The target was a cupredoxin domain-containing protein.

Target sequence: MSSTPHPRRTASLVSAAAAALLLATACTSGNGSSTATSTATAPSPASSATTAGAPQITMKNFAFSPTTLTVKAGQKVTVANDDSTAHTVTAAQGKTFDTGNVAPGKTGTFTAPAKSGSYPFVCTYHANMKGTLIVR

Starting minibinder sequence: QMMEMMIRMMERTLPPSRLPGLRRLARMYRRPARRIRAGEGTEEDYEDAYDNMFWMFEMYYYYLYYQ

The predicted pose of the binder on its target:
Amino acid sequence: MSSTPHPRRTASLVSAAAAALLLATACTSGNGSSTATSTATAPSPASSATTAGAPQITMKNFAFSPTTLTVKAGQKVTVANDDSTAHTVTAAQGKTFDTGNVAPGKTGTFTAPAKSGSYPFVCTYHANMKGTLIVR
Amino acid sequence: QMMEMMIRMMERTLPPSRLPGLRRLARMYRRPARRIRAGEGTEEDYEDAYDNMFWMFEMYYYYLYYQ
Repeated sequence: MSSTPHPRRTASLVSAAAAALLLATACTSGNGSSTATSTATAPSPASSATTAGAPQITMKNFAFSPTTLTVKAGQKVTVANDDSTAHTVTAAQGKTFDTGNVAPGKTGTFTAPAKSGSYPFVCTYHANMKGTLIVR
Repeated sequence: QMMEMMIRMMERTLPPSRLPGLRRLARMYRRPARRIRAGEGTEEDYEDAYDNMFWMFEMYYYYLYYQ
């Protein structure tokens, strides 16, 4: 049980450990919905439109998709975390919205500001994750 | 005890802009950790404590690697 204060540059080791944990987590709890009727086959031609009128941000590979999202004032936005680590969608200034912690494989939500404008957002954990919410 | 010393080390190393995120994860660690230390931990508490601890280290090493 070493308490040395110099953390190794263990990006690869940490990544490997994180991957292993995610596989185990995904195997043990989420698959209880073995009702495969959950339509894992649901990449229907209309799947890009399944969220018609319901905006969504996906977090994967330490990035937001889309990086720019246009919504209406006060609109509820769903945030899906497809990464193996936790993320947030947090307004870069003014604390106008914040999903809080969104665990791997989970979703979060926030409400778009009431005032139209451009609202940069970030992940509070990972400095290079950036996006922009356009409120109309 | 040991995790608290590591959290303090992370706080001294990370720039101010990263501290709100670290502190959020630390709070999410401490709640289940307190129940575990009191002998009241559920399986979910062990999983939550472990996950938040892991995310704090991942966040910390991400900063070190990409700074």

All structures, and all judgments of whether a mutation helped, harmed or preserved binding, were computed rather than measured.

The Y62L mutant looked, in prediction, like a large step backward from the starting design. On the binder's third helix, Y62 had rested against the target's F62 and H126; with leucine there, no reliable binding pose emerged. Leucine is hydrophobic but shorter and without a flat face, which suggested that these target rings favored an aromatic partner.

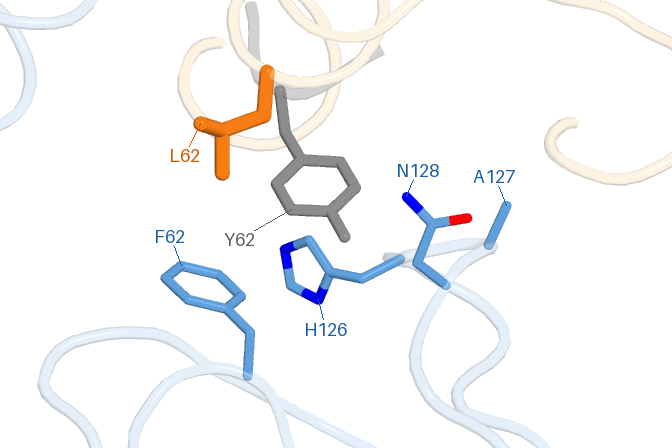
Y62L is shown beside target F62, H126, A127 and N128, with the old side chain gray, the new one orange and target residues blue. Throughout, dashed lines are the polar contacts of just the one model drawn; the text goes by what most predictions agree on, which may be fewer bonds.

With R18H+F54L, modelled binding dropped, and the starting design remained the current lead. Binder R18, on the second helix, had hydrogen-bonded to the backbone of target T124 and lain against A127. Histidine kept only the A127 contact, and the pose shifted. Binder position 54 had no lasting contact in either form, but the mutations' effects could not be separated.

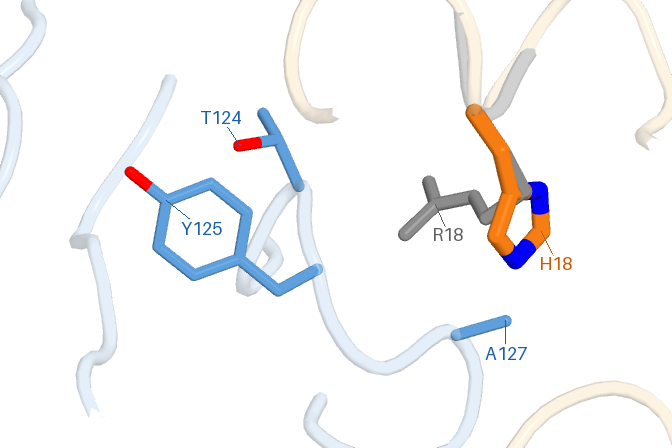
R18H is shown with target T124, Y125 and A127.

R18K+Y66Q was expected to weaken the complex greatly. Lysine preserved arginine's charge but not its branched hydrogen-bonding tip, while glutamine replaced a binder tyrosine that had only grazed target N128. The mutant could not be placed with confidence, and either change might have been responsible.

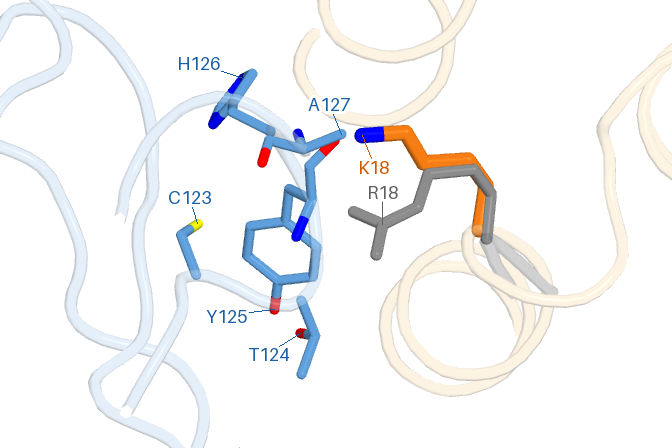
R18K is shown with target residues C123 through A127.

The predicted affinity of G21N+R24N was far below that of the current lead. Binder G21 had skimmed target T124 and Y125, while binder R24 had formed a salt bridge with target D98 and lain across G100. The pair added bulk at one site and removed a complementary charge at the other, and no dependable pose remained.

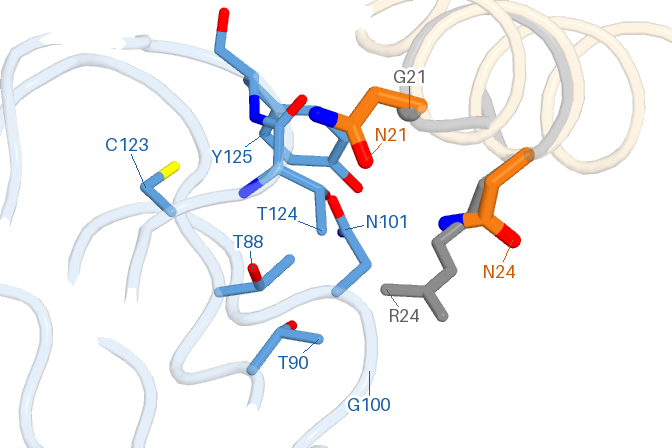
G21N+R24N is shown with target T88, T90, G100, N101, T124 and Y125.

Put simply, G21Q made the modelled binder hold the target far less tightly. This single mutation was enough to leave its placement uncertain. Glycine's lack of a side chain probably let the second helix approach target T124 and Y125, leaving too little room for glutamine.

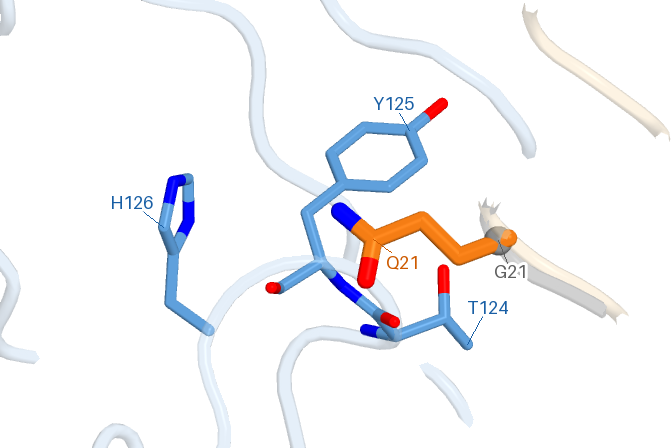
G21Q is shown with target T124, Y125 and H126.

The R24K+F54D mutant looked like a severe setback in the calculations, with no convincing pose. Lysine could in principle have paired with target D98, but it lacks the reach and flat tip of binder R24. Aspartate, although at a position without steady contact, might also have unsettled the binder's third helix.

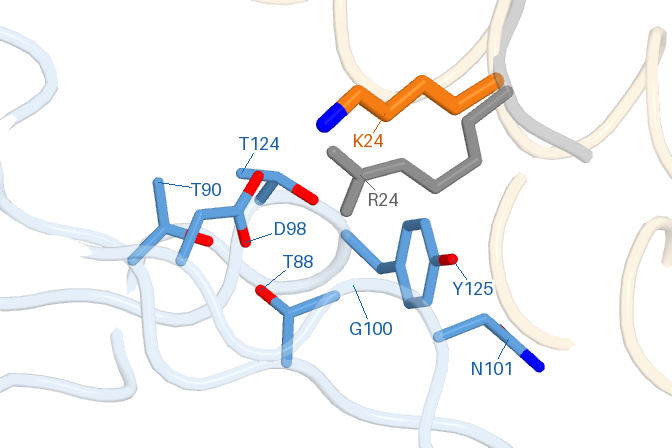
R24K is shown with target D98, G100, N101 and Y125.

When E58R+Y65H was tried, computed binding fell sharply and the pose became uncertain. Binder E58 had hydrogen-bonded to target T85 and H126 while fitting against both and F62. Arginine reversed the charge and put donors in place of acceptors, a plausible mismatch. Binder Y65 had made no stable contact, although its replacement was not tested separately.

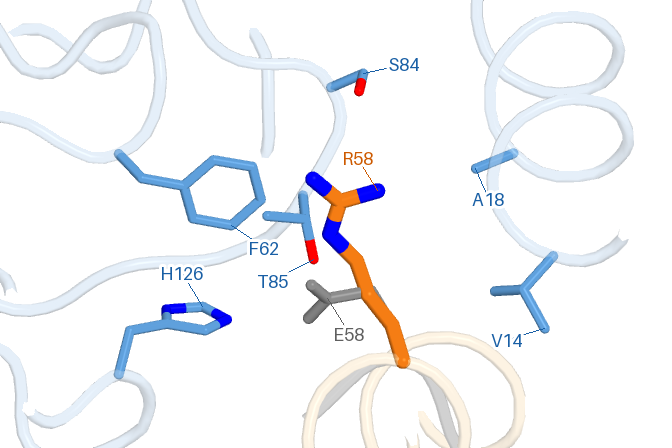
E58R is shown with target F62, S84, T85 and H126.

M28I+L64P was predicted to leave the complex much weaker, without a well-defined arrangement. Binder M28 had leaned on target N101, a contact that branched isoleucine might have fitted poorly. Binder L64 had no persistent partner, but proline lacks the backbone hydrogen that a helix uses, so damage to the fold was another possibility.

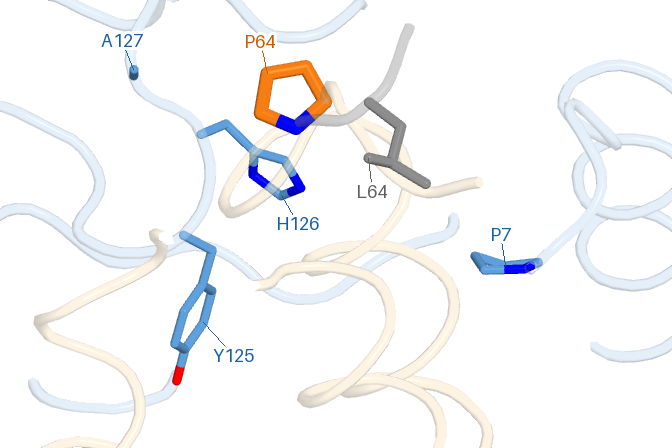
L64P is shown with target P7, Y125, H126 and A127.

The E58S mutant's computed affinity was much lower than the current lead's, and no trustworthy pose was found. Serine can form hydrogen bonds, but it was probably too short to span target T85 and H126 as glutamate had. Here the loss could be assigned to binder position 58 alone.

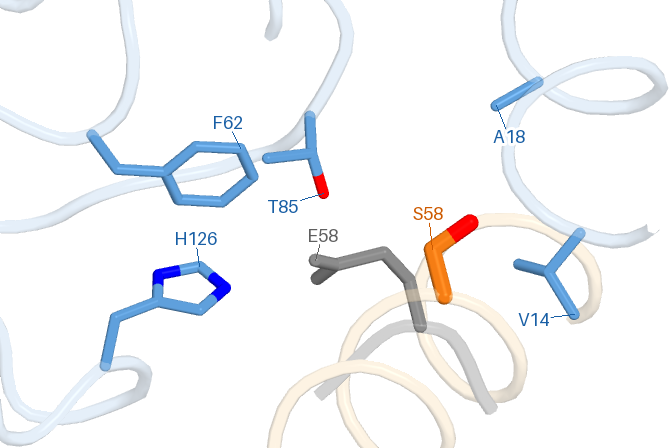
E58S is shown with target F62, T85 and H126.

Y65N left the binder holding the target about as before, by prediction. Neither tyrosine nor asparagine engaged the target steadily, so this ring appeared dispensable. Binder R18 gained a hydrogen bond to the backbone of target C123 without evident benefit, and the mutation was not kept.

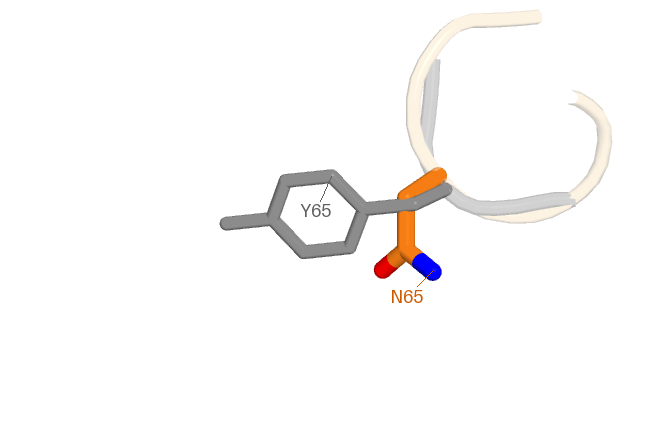
Y65N is shown with no target residue near enough to draw.

The R18G+Y66W mutant looked like a major predicted loss. Glycine gave up the contacts with target T124 and A127, while tryptophan, like tyrosine, only brushed target N128. The pose shifted, and binder R24 lost its contact with target G100. Binder Y62 and Y63 gained hydrogen bonds to the backbones of target N128 and A127, respectively, but these evidently did not compensate.

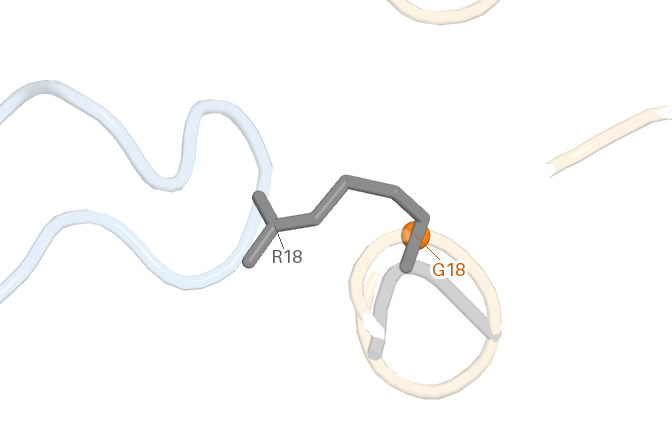
R18G is shown with no target residue in drawing range.

With M2L, modelled binding held roughly steady, and the current lead stayed in place. This conservative exchange on the binder's first helix involved no sustained target contact before or after. The pose moved and binder R18 again acquired a hydrogen bond to the backbone of target C123, with no clear advantage.

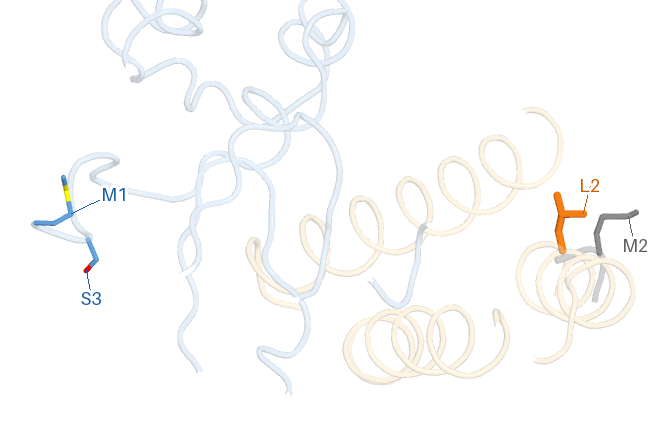
M2L is shown with target M1 and S3.

Y62M+L64W was expected to weaken the complex severely, and it yielded no credible pose. Methionine, like leucine earlier, removed the ring that had met target F62 and H126. This fitted an aromatic preference, although the bulky tryptophan at binder position 64, previously without steady contact, might have contributed.

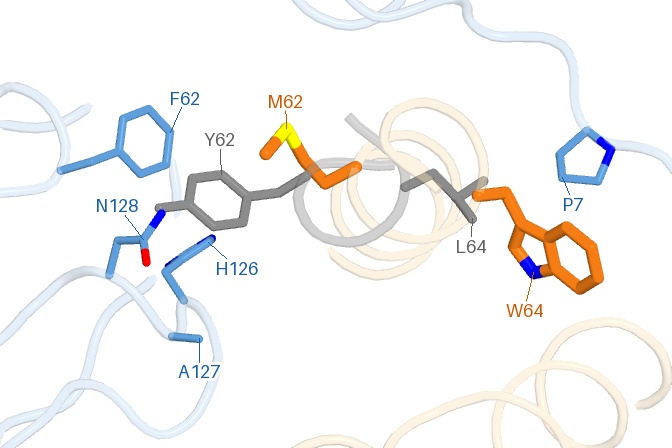
Y62M+L64W is shown with target P7, F62, H126, A127 and N128.

The predicted affinity of M6L+E58Q fell far short of the current lead's, with the pose unresolved. Binder M6 had made no regular contact. Glutamine retained glutamate's length but lost its charge and exchanged an acceptor for a donor. The bonds to target T85 and H126 may therefore have needed a carboxylate, though an effect of M6L could not be excluded.

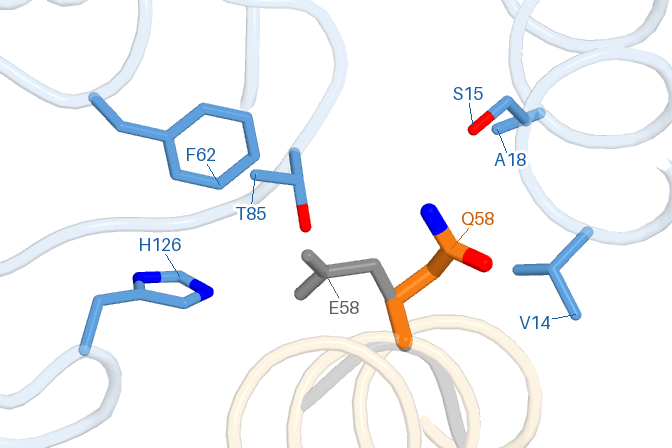
E58Q is shown with target F62, T85 and H126.

In plain terms, R24F+Y65F made the modelled binder grip far more weakly. Phenylalanine at binder position 24 could not form the salt bridge to target D98, and no firm placement emerged. That seemed a likelier cause than removing a hydroxyl from binder Y65, which lacked a steady partner, but neither was tested alone.

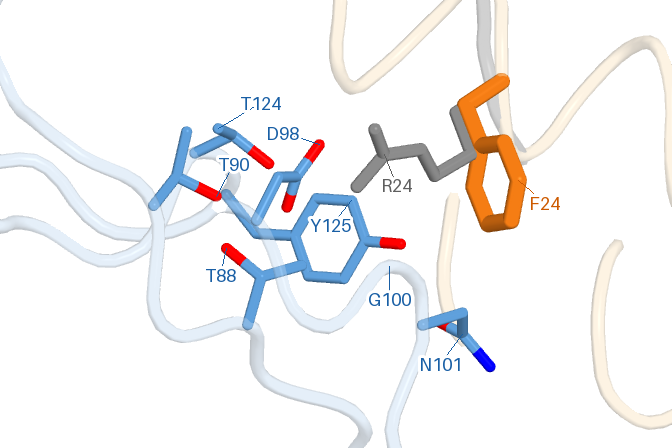
R24F is shown with target D98, G100, N101 and Y125.

The Y65R mutant looked like an improvement in predicted binding and became the current lead. The pose shifted, but arginine, like tyrosine, made no consistent target contact from this spot near the end of the third helix. The contacts did not explain the gain.

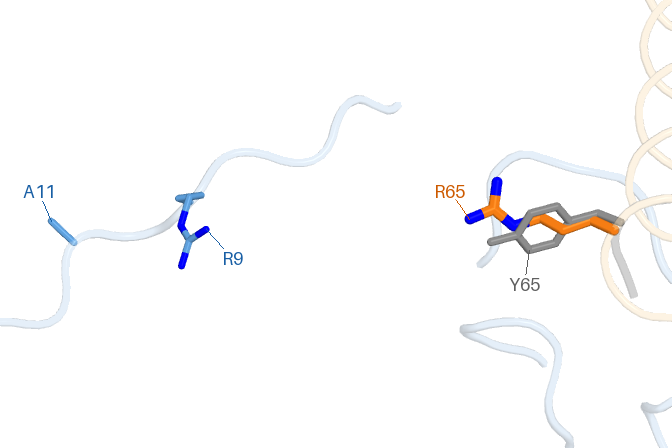
Y65R is shown with target R9 and A11.

When Y62R was tried on this new lead, computed binding dropped steeply and no reliable pose survived. A flexible, charged side chain had replaced the ring lying against target F62 and H126. Together with the leucine result, this suggested that neither hydrophobicity nor length could stand in for tyrosine.

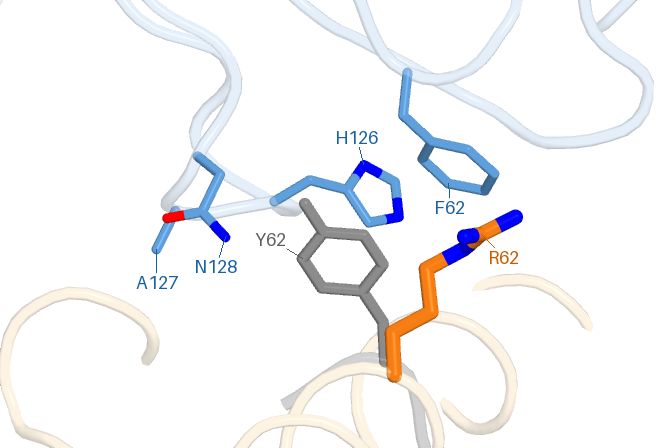
Y62R is shown with target F62, H126, A127 and N128.

R18L+E47A was expected to strengthen the complex, and both mutations were carried forward alongside Y65R. In the current lead, binder R18 had hydrogen-bonded to the backbones of target C123 and T124. Leucine surrendered those bonds but kept the contact with target A127 in a shifted pose, perhaps because it suited alanine's nonpolar methyl group. Binder position 47 had no steady contact either way, though alanine might have stabilized its helix, so the credit belonged to the pair.

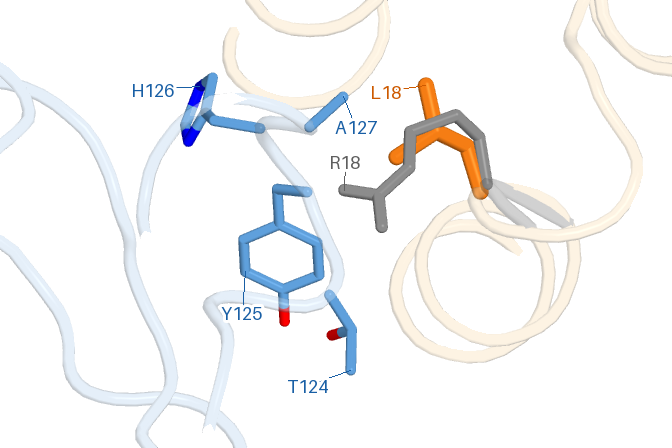
R18L is shown with target T124, Y125, H126 and A127.

The best design overall thus carried R18L+E47A+Y65R. It had a confidently modelled interface and was predicted to bind far better than the starting design.

Final sequence: QMMEMMIRMMERTLPPSLLPGLRRLARMYRRPARRIRAGEGTEEDYADAYDNMFWMFEMYYYYLRYQ

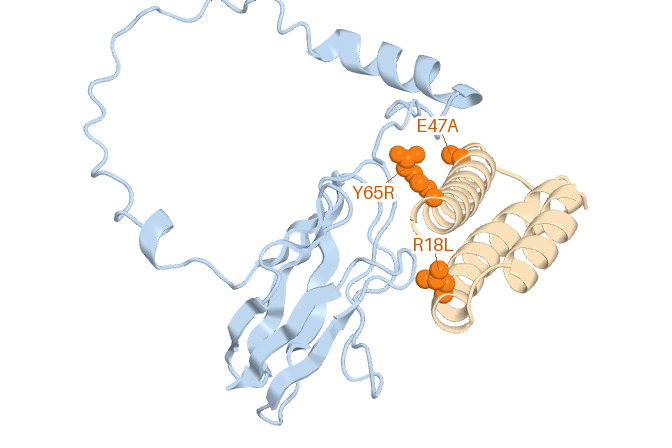
The final complex is shown with the target pale blue, the binder pale orange and the side chains of R18L+E47A+Y65R as orange spheres.

The predictions favored a binder that presented its second and third helices to the target's loops. On the third helix, they favored glutamate at position 58, hydrogen-bonded to target T85 and H126, and tyrosine at 62, against target F62 and H126. On the second, they favored glycine at 21, close to target T124 and Y125, and arginine at 24, paired with target D98, although that arginine was only ever changed alongside another residue. Binder L25 and M59 met target Y125, binder M28 met target N101, and binder W55 covered target T85, A86, A103 and P104. These hydrophobic side chains kept their contacts in the final design, but none was varied alone.

Binder position 18 did not need a charge or hydrogen bonds: leucine against target A127 served well in company with E47A, whereas double mutants bearing histidine, lysine or glycine there lost ground. Arginine was favored at binder position 65 despite having no steady contact. The changes to avoid, on these predictions, were added bulk at binder position 21, replacement of the arginine at 24, loss of the long acidic side chain at 58, removal of the ring at 62 and, probably, proline within the third helix.